# Side-chain replacements in a nanobody against a DUF2283 protein

A tryptophan sits on a strand of this bacterial DUF2283 domain-containing protein, in a binding site that mixes aromatic and small nonpolar side chains with charged ones. The binder was a nanobody, numbered here sequentially along its chain. All structures and outcomes below were computed, so they are plausible predictions that no experiment has checked.

Target sequence: MKKPKVSFRPYGGSGPLSIHWYDAFGDAEEAVRGEGVCWYSPRGEILAVEFDDVDFSSDDQTLELKDGSIVHIKVKEGRVHTDLRQPSVDTAKERRAR

Starting nanobody: QVQLVESGGGLVQAGDSLRLACAASGITDDIKAMGWFRQAPGKEREYIARINLVFGGTYYADSVKGRYTISRDNAKNTAYLQMNSLKPEDTANYYCAASEFFSRRLKERDVDYWGQGTQVTVSS

Computed backbone of the complex, before any changes:
Amino acid sequence: MKKPKVSFRPYGGSGPLSIHWYDAFGDAEEAVRGEGVCWYSPRGEILAVEFDDVDFSSDDQTLELKDGSIVHIKVKEGRVHTDLRQPSVDTAKERRAR
Amino acid sequence: QVQLVESGGGLVQAGDSLRLACAASGITDDIKAMGWFRQAPGKEREYIARINLVFGGTYYADSVKGRYTISRDNAKNTAYLQMNSLKPEDTANYYCAASEFFSRRLKERDVDYWGQGTQVTVSS
């Protein structure tokens, strides 16, 4: 997975955070997931995630996406670091097979 | 530097249509959405519509659903607002907006760049 472009506005505590890995290949599907909005390719690949109101005073947060992927958000010294962990190939096959 | 220039405003009669355009220059891959707000005299600035520049989705305020259509010309970085069945209450200064955020609704505080506005006046 390519390194994403990350945009955020802390507004003195909390605000939006956008994580953008890929532009659309064909139509993208928008899905609302609890604390944010996700965009998926027609094949279900994550393209981007945006959260309306992330607490930038927290030094570690995790959010689970609808495909089982985990987004880690770390704030250190005024910088925001993000990491996406997708489910293993074996786990993904088991979920789809059911 | 991103610059937004609105055009197409004017004086029309109730029931008429107008098409606004917002030409963007200096736009980068960081800009993810364009949209429109309006401000009537003595009122707060009101969100109208947004188009997602990357994924194409549109979103409208309830007050204009069914009457307004937002679209874009990706080759020119231009957003359009087609306004049909205009009413006197649509009279306002219309502002183009651009943001680094996809936002389902483009929140005013998340707007990174504003145009200077174009006046639309709808007489009864």

That tryptophan, target Trp39, initially touched two binder residues, Phe55 in CDR2 and Phe102 in CDR3. Binder Phe101 lay against the target's Ser7 to Arg9 stretch, while Glu100 and Asp112 both paired with target Arg9. Each variant was made from the best design so far, called the parent, and compared with it.

## V54K

With V54K in CDR2, the modelled interface improved. Valine had rested against target His20 and Asp23. Lysine kept the His20 contact, and its backbone formed hydrogen bonds with the backbone of target Ala24 and Phe25. An unbranched side chain may have let the two loops fit together more closely. This variant became the parent.

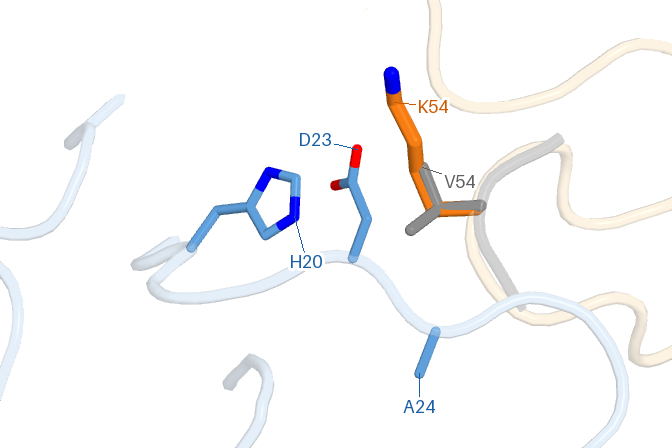
V54K near target His20, Asp23 and Ala24, with the old side chain gray, the new one orange and target residues blue. The close-ups each come from a single predicted structure, whose polar contacts are dashed; the description keeps to bonds found in a majority of the models.

## K32L

Predicted affinity was lower after K32L in CDR1. Leucine touched target His20 as lysine had, but binder Phe102 lost contact with target His20 and Ala48, and binder Phe101 with target Glu50. Although CDR2 gained some packing, the branched, nonpolar side chain seems to have disturbed the seating of CDR3.

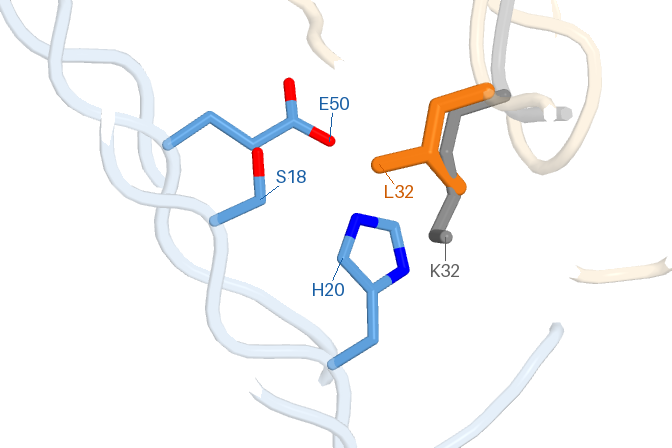
K32L with target Ser18, His20 and Glu50.

## F101E

F101E in CDR3 sent computed binding sharply down, and no reliable pose emerged. The ring had covered target Ser7, Phe8, Arg9, Pro16, Ser18 and Glu50. Glutamate probably could not replace that broad surface, and it would also bring a negative charge close to target Glu50.

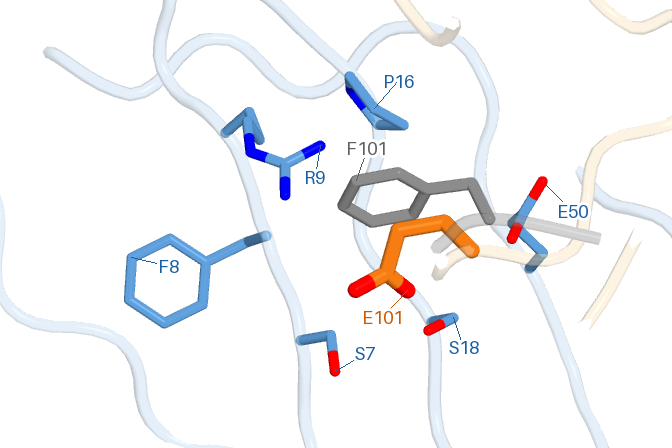
F101E overlaid on the parent's pose, with target Ser7, Phe8, Arg9, Pro16, Ser18 and Glu50.

## D30G

The CDR1 variant D30G was predicted to bind much worse. Aspartate had formed a salt bridge with target Lys5, whereas glycine made no lasting contact. Binder Lys32, Lys54 and Phe55 each lost an interaction too, suggesting that glycine's flexibility loosened the surrounding loops.

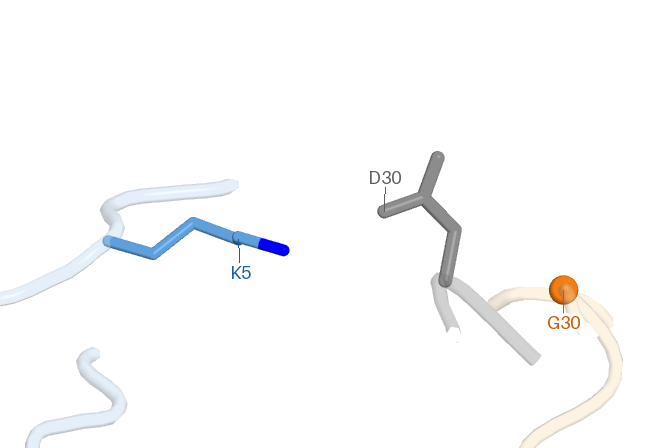
D30G with target Lys5.

## E100T

After E100T in CDR3, predicted affinity decreased steeply and the nanobody could not be placed with confidence. Glutamate had made a salt bridge with target Arg9. Threonine is shorter and neutral, so it presumably lacked both the reach and the charge for that pairing.

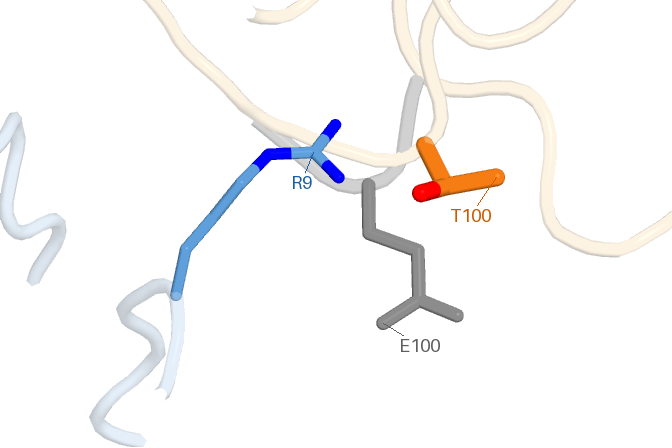
E100T with target Arg9.

## N52R and E100Y

Combining N52R in CDR2 with E100Y made the modelled interface deteriorate severely, leaving no dependable pose. Asparagine had only grazed target Phe25 and Trp39, and a long arginine might crowd that spot. Tyrosine again removed the charge facing target Arg9. That loss could be sufficient, so the effect of N52R remained unknown.

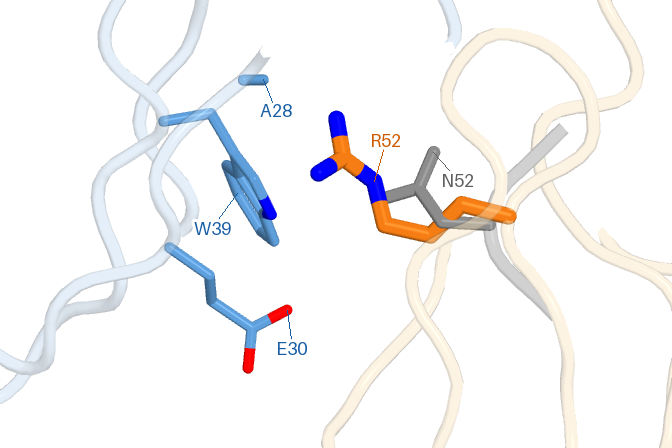
N52R overlaid on the parent's pose, with target Ala28, Glu30 and Trp39.

## F55W

Computed binding went far down with F55W, and the pose became uncertain. Phenylalanine had nestled among target Asp23, Ala24, Ala28, Trp39, Leu47 and Ala48, with a backbone hydrogen bond to target Gly26. Tryptophan is also aromatic, but its double ring was probably too large for this mostly nonpolar pocket.

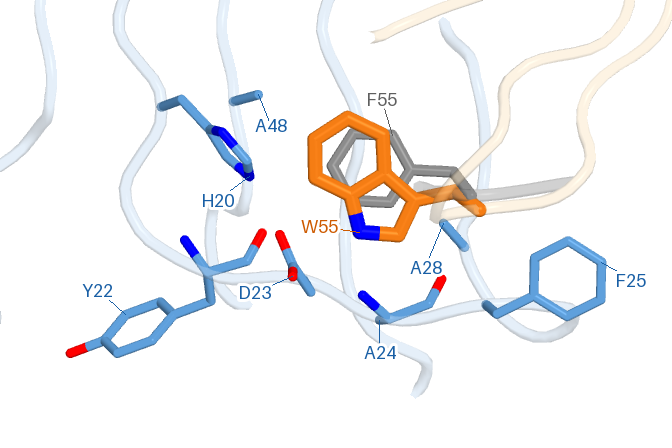
F55W overlaid on the parent's pose, with target His20, Tyr22, Asp23, Ala24, Phe25, Ala28 and Ala48.

## F101L and D110R

The CDR3 pair F101L and D110R gave much lower predicted affinity and no trustworthy pose. Leucine retained nonpolar character but lacked the flat ring that had spread from target Ser7 to Pro16 and Glu50. Arginine displaced an aspartate hydrogen-bonded to target Tyr11. Either change could have contributed.

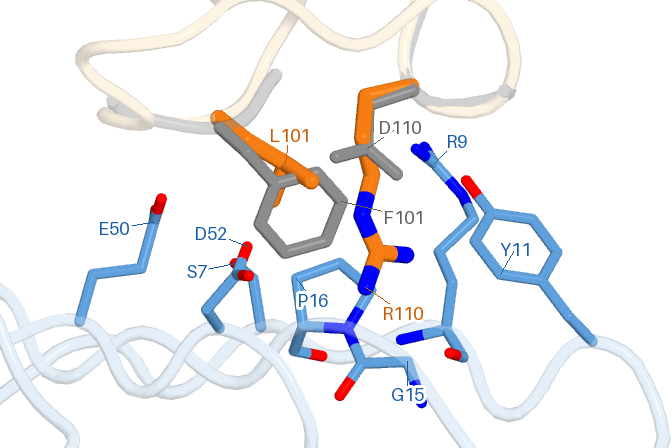
F101L and D110R overlaid on the parent's pose, with target Ser7, Arg9, Tyr11, Pro16, Glu50 and Asp52.

## K54V and F102L

A variant carrying K54V and F102L was predicted to bind worse. Restoring valine gave up the backbone bonds to target Ala24 and Phe25. Leucine held on to target Trp39 and Glu50 but no longer reached His20 or Ala48, and binder Ser103 lost its bond to target Glu50. Since valine was already the less favored residue, the cost of leucine alone was unclear.

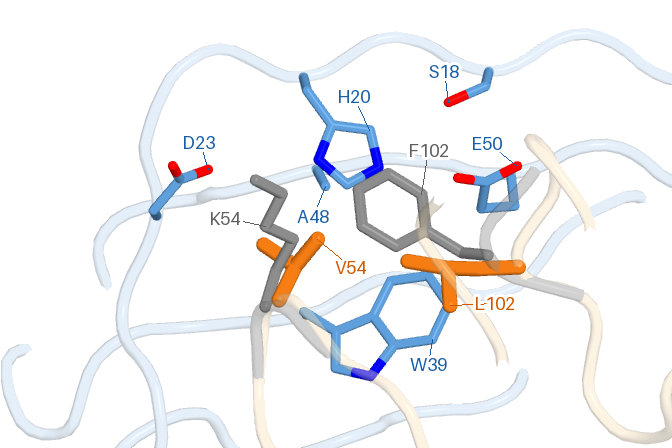
K54V and F102L with target Ser18, His20, Asp23, Trp39, Ala48 and Glu50.

## K32R and D112A

Predicted affinity increased when K32R was combined with D112A in CDR3. Arginine kept lysine's packing against target His20 and added hydrogen bonds to target Ser7 and His20, as its multiple donor groups allow. Alanine only brushed target Arg9, giving up a salt bridge, and binder Asp30 lost its bridge to target Lys5. This comparison could not divide the credit between the replacements. Both entered the new parent.

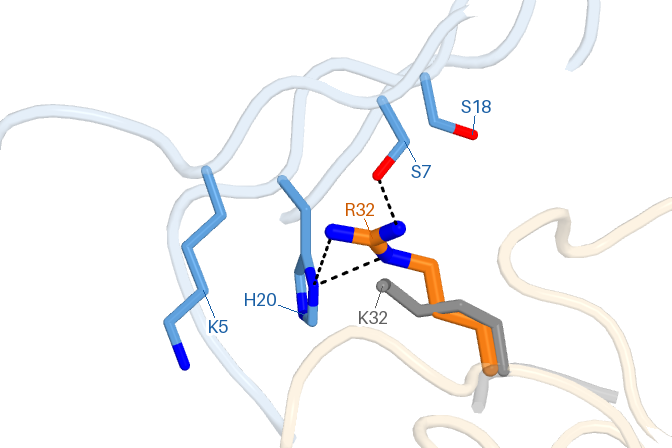
K32R with target Lys5, Ser7, Ser18 and His20.

## F55I

The modelled interface deteriorated greatly with F55I, which yielded no convincing pose. Isoleucine is hydrophobic, but it is smaller than phenylalanine and branches near the backbone. It likely could not fill the space between target Ala24, Trp39 and Leu47 as the ring had.

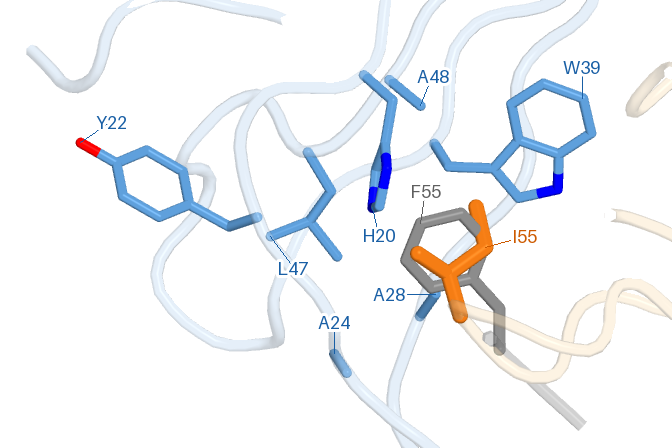
F55I with target His20, Tyr22, Ala24, Ala28, Trp39, Leu47 and Ala48.

## A112D

Reverting one position with A112D made predicted affinity far lower, even though the salt bridge to target Arg9 returned. Binder Arg32 now sat near the like charge of target Lys5, framework Arg72 left target Phe25, and binder Phe102 left target His20. The restored pair may have pulled the nanobody into a poorer fit, though the contacts did not establish this. With Arg32 present, alanine was clearly favored.

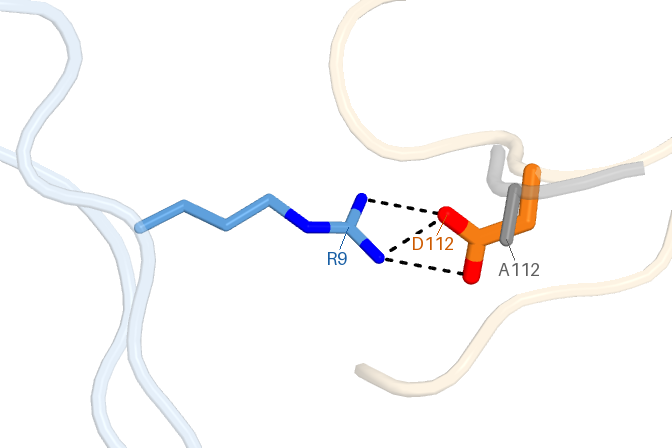
A112D with target Arg9.

## K107N

K107N in CDR3 left computed binding essentially unchanged. Lysine's salt bridge to target Asp52 disappeared, and asparagine found no steady partner. Elsewhere, binder Phe101 gained a contact and Arg104 lost one. The bridge apparently contributed little, perhaps because water competes for such charges. The parent kept Lys107.

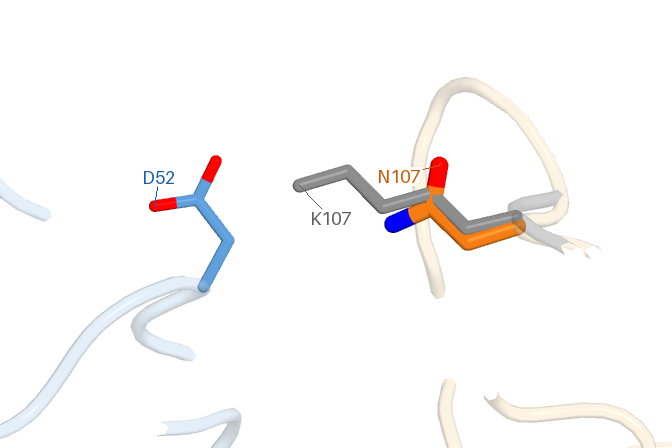
K107N with target Asp52.

## R32F and F102Y

Together, R32F and F102Y were predicted to bind far worse. Phe32 lay against target Lys5 and His20 but could not supply arginine's hydrogen bonds. Tyr102 gained a hydrogen bond to target His20 and kept the Trp39 contact, yet stopped packing against target His20, Ala48 and Glu50. Binder Arg104 also lost its hold on target Glu30 and Val32. Neither replacement could be blamed separately.

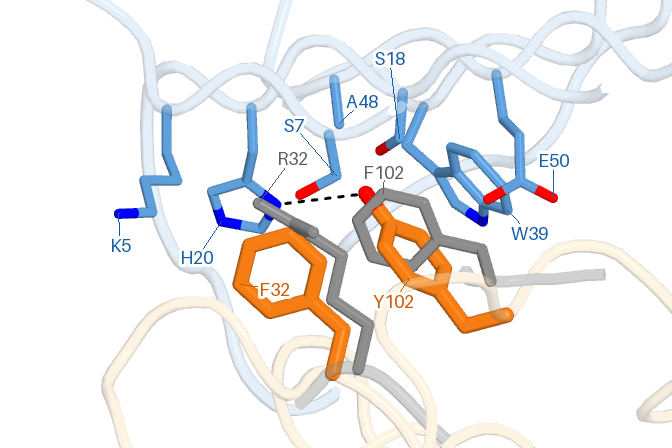
R32F and F102Y with target Lys5, Ser7, Ser18, His20, Trp39, Ala48 and Glu50.

## R104F and D110R

Computed binding went down with R104F and D110R in CDR3. Arg104 had touched target Val32 and paired with target Glu30, while phenylalanine engaged nothing consistently. Arg110 exchanged the bond to target Tyr11 for contacts with target Arg9, Pro16 and Asp52, including a salt bridge to the last. These gains may have failed to offset the losses. Arg110 was compatible with a pose here, hinting that F101L drove the earlier loss of one.

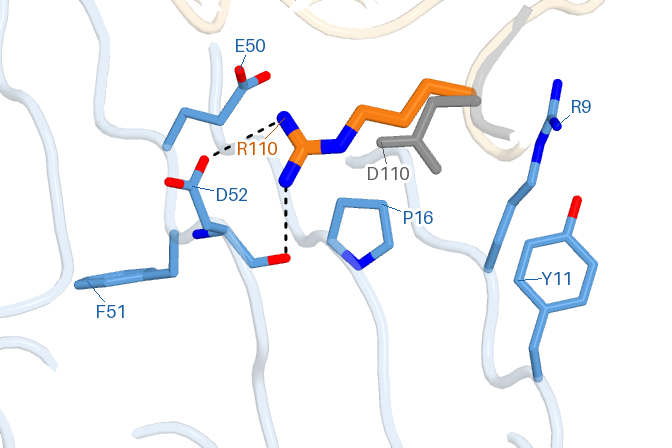
D110R with target Arg9, Tyr11, Pro16, Glu50, Phe51 and Asp52.

## R109E and V111L

Predicted affinity decreased markedly with the CDR3 replacements R109E and V111L. Arginine had lain against target Tyr11 and made backbone hydrogen bonds to target Arg9 and Tyr11; valine had scarcely touched Arg9. Neither new residue held a contact, and binder Lys54, Arg72 and Lys107 also lost interactions. Charge reversal near target Asp52 and Asp53 was a plausible cause, but it was not tested alone.

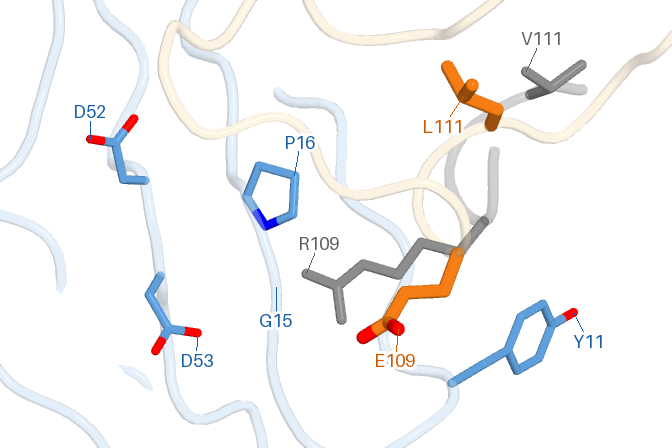
R109E and V111L with target Tyr11, Gly15, Pro16, Asp52 and Asp53.

## F55L

F55L produced a large drop in computed binding, with no well-defined pose. Leucine branches farther from the backbone than isoleucine, yet it too failed to substitute for the ring beside target Trp39. Taken with the tryptophan result, this suggested a pocket selective for both size and shape.

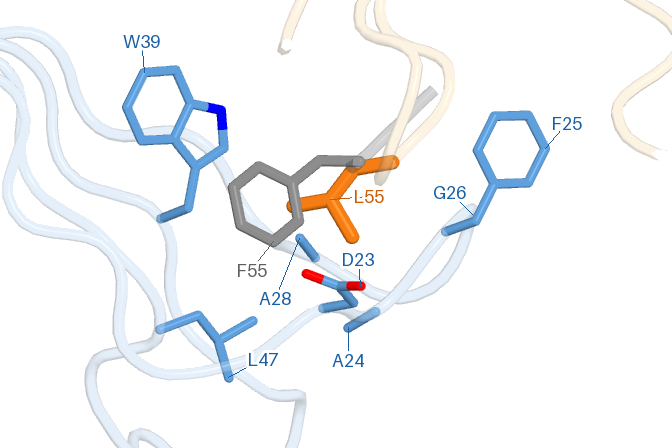
F55L overlaid on the parent's pose, with target Asp23, Ala24, Phe25, Gly26, Ala28, Trp39 and Leu47.

## R32W

With R32W, the nanobody was predicted to bind worse. Tryptophan still touched target His20, but the hydrogen bonds to it and to target Ser7 vanished. Binder Phe102 and Asp110 picked up contacts, while Lys54, Arg72 and Phe102 each lost one. As with leucine, packing alone seemed a poor substitute for a long, flexible, basic side chain.

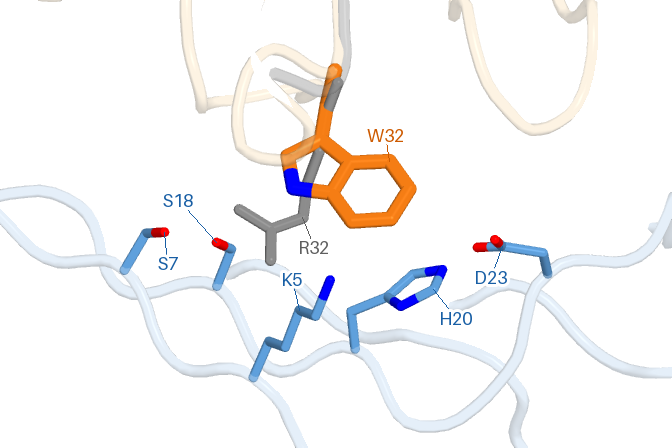
R32W with target Lys5, Ser7, Ser18, His20 and Asp23.

## S103K

The modelled interface deteriorated substantially after S103K in CDR3. Serine's backbone hydrogen bond to target Glu50 gave way to lysine packing against target Pro16. The pose shifted, and binder Lys54 and Phe55 lost their backbone bonds to target Ala24, Phe25 and Gly26. The longer side chain probably could not fit without moving the whole nanobody.

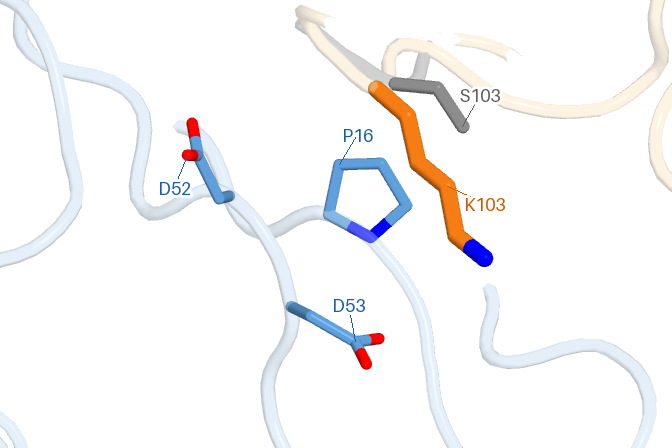
S103K with the parent overlaid on the new pose, showing target Pro16, Asp52 and Asp53.

## The resulting design and the target's preferences

The best design carried K32R, V54K and D112A. It was predicted to bind far better than the starting nanobody, with moderate confidence in its modelled interface.

Final nanobody: QVQLVESGGGLVQAGDSLRLACAASGITDDIRAMGWFRQAPGKEREYIARINLKFGGTYYADSVKGRYTISRDNAKNTAYLQMNSLKPEDTANYYCAASEFFSRRLKERDVAYWGQGTQVTVSS

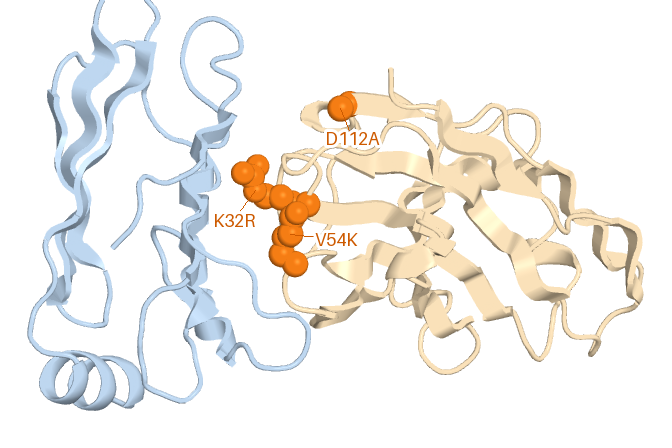
The final complex, with the target pale blue, the binder pale orange and side chains that differ from the start as orange spheres.

The predictions favored an aromatic core. Binder position 55 needed phenylalanine in the pocket beside target Trp39, where larger and aliphatic substitutes fared badly. Phenylalanine was also preferred at 101, against target Ser7 to Arg9, and at 102, between target His20 and Trp39, although the evidence for 102 came only from paired replacements.

Around that core, the predictions favored binder Glu100 opposite target Arg9, Arg32 donating hydrogen bonds to target Ser7 and His20, and Lys54 and a small Ser103 where backbone bonds secured the loops. Paired variants gave weaker support for keeping Arg104 and Arg109. Glycine at binder position 30 and nonpolar residues at 32 were best avoided, as was aspartate at 112 alongside Arg32. Salt bridges had to be judged individually: removing the one at binder position 100 was costly, removing the one at 107 made little difference, and restoring the one at 112 lowered predicted affinity sharply.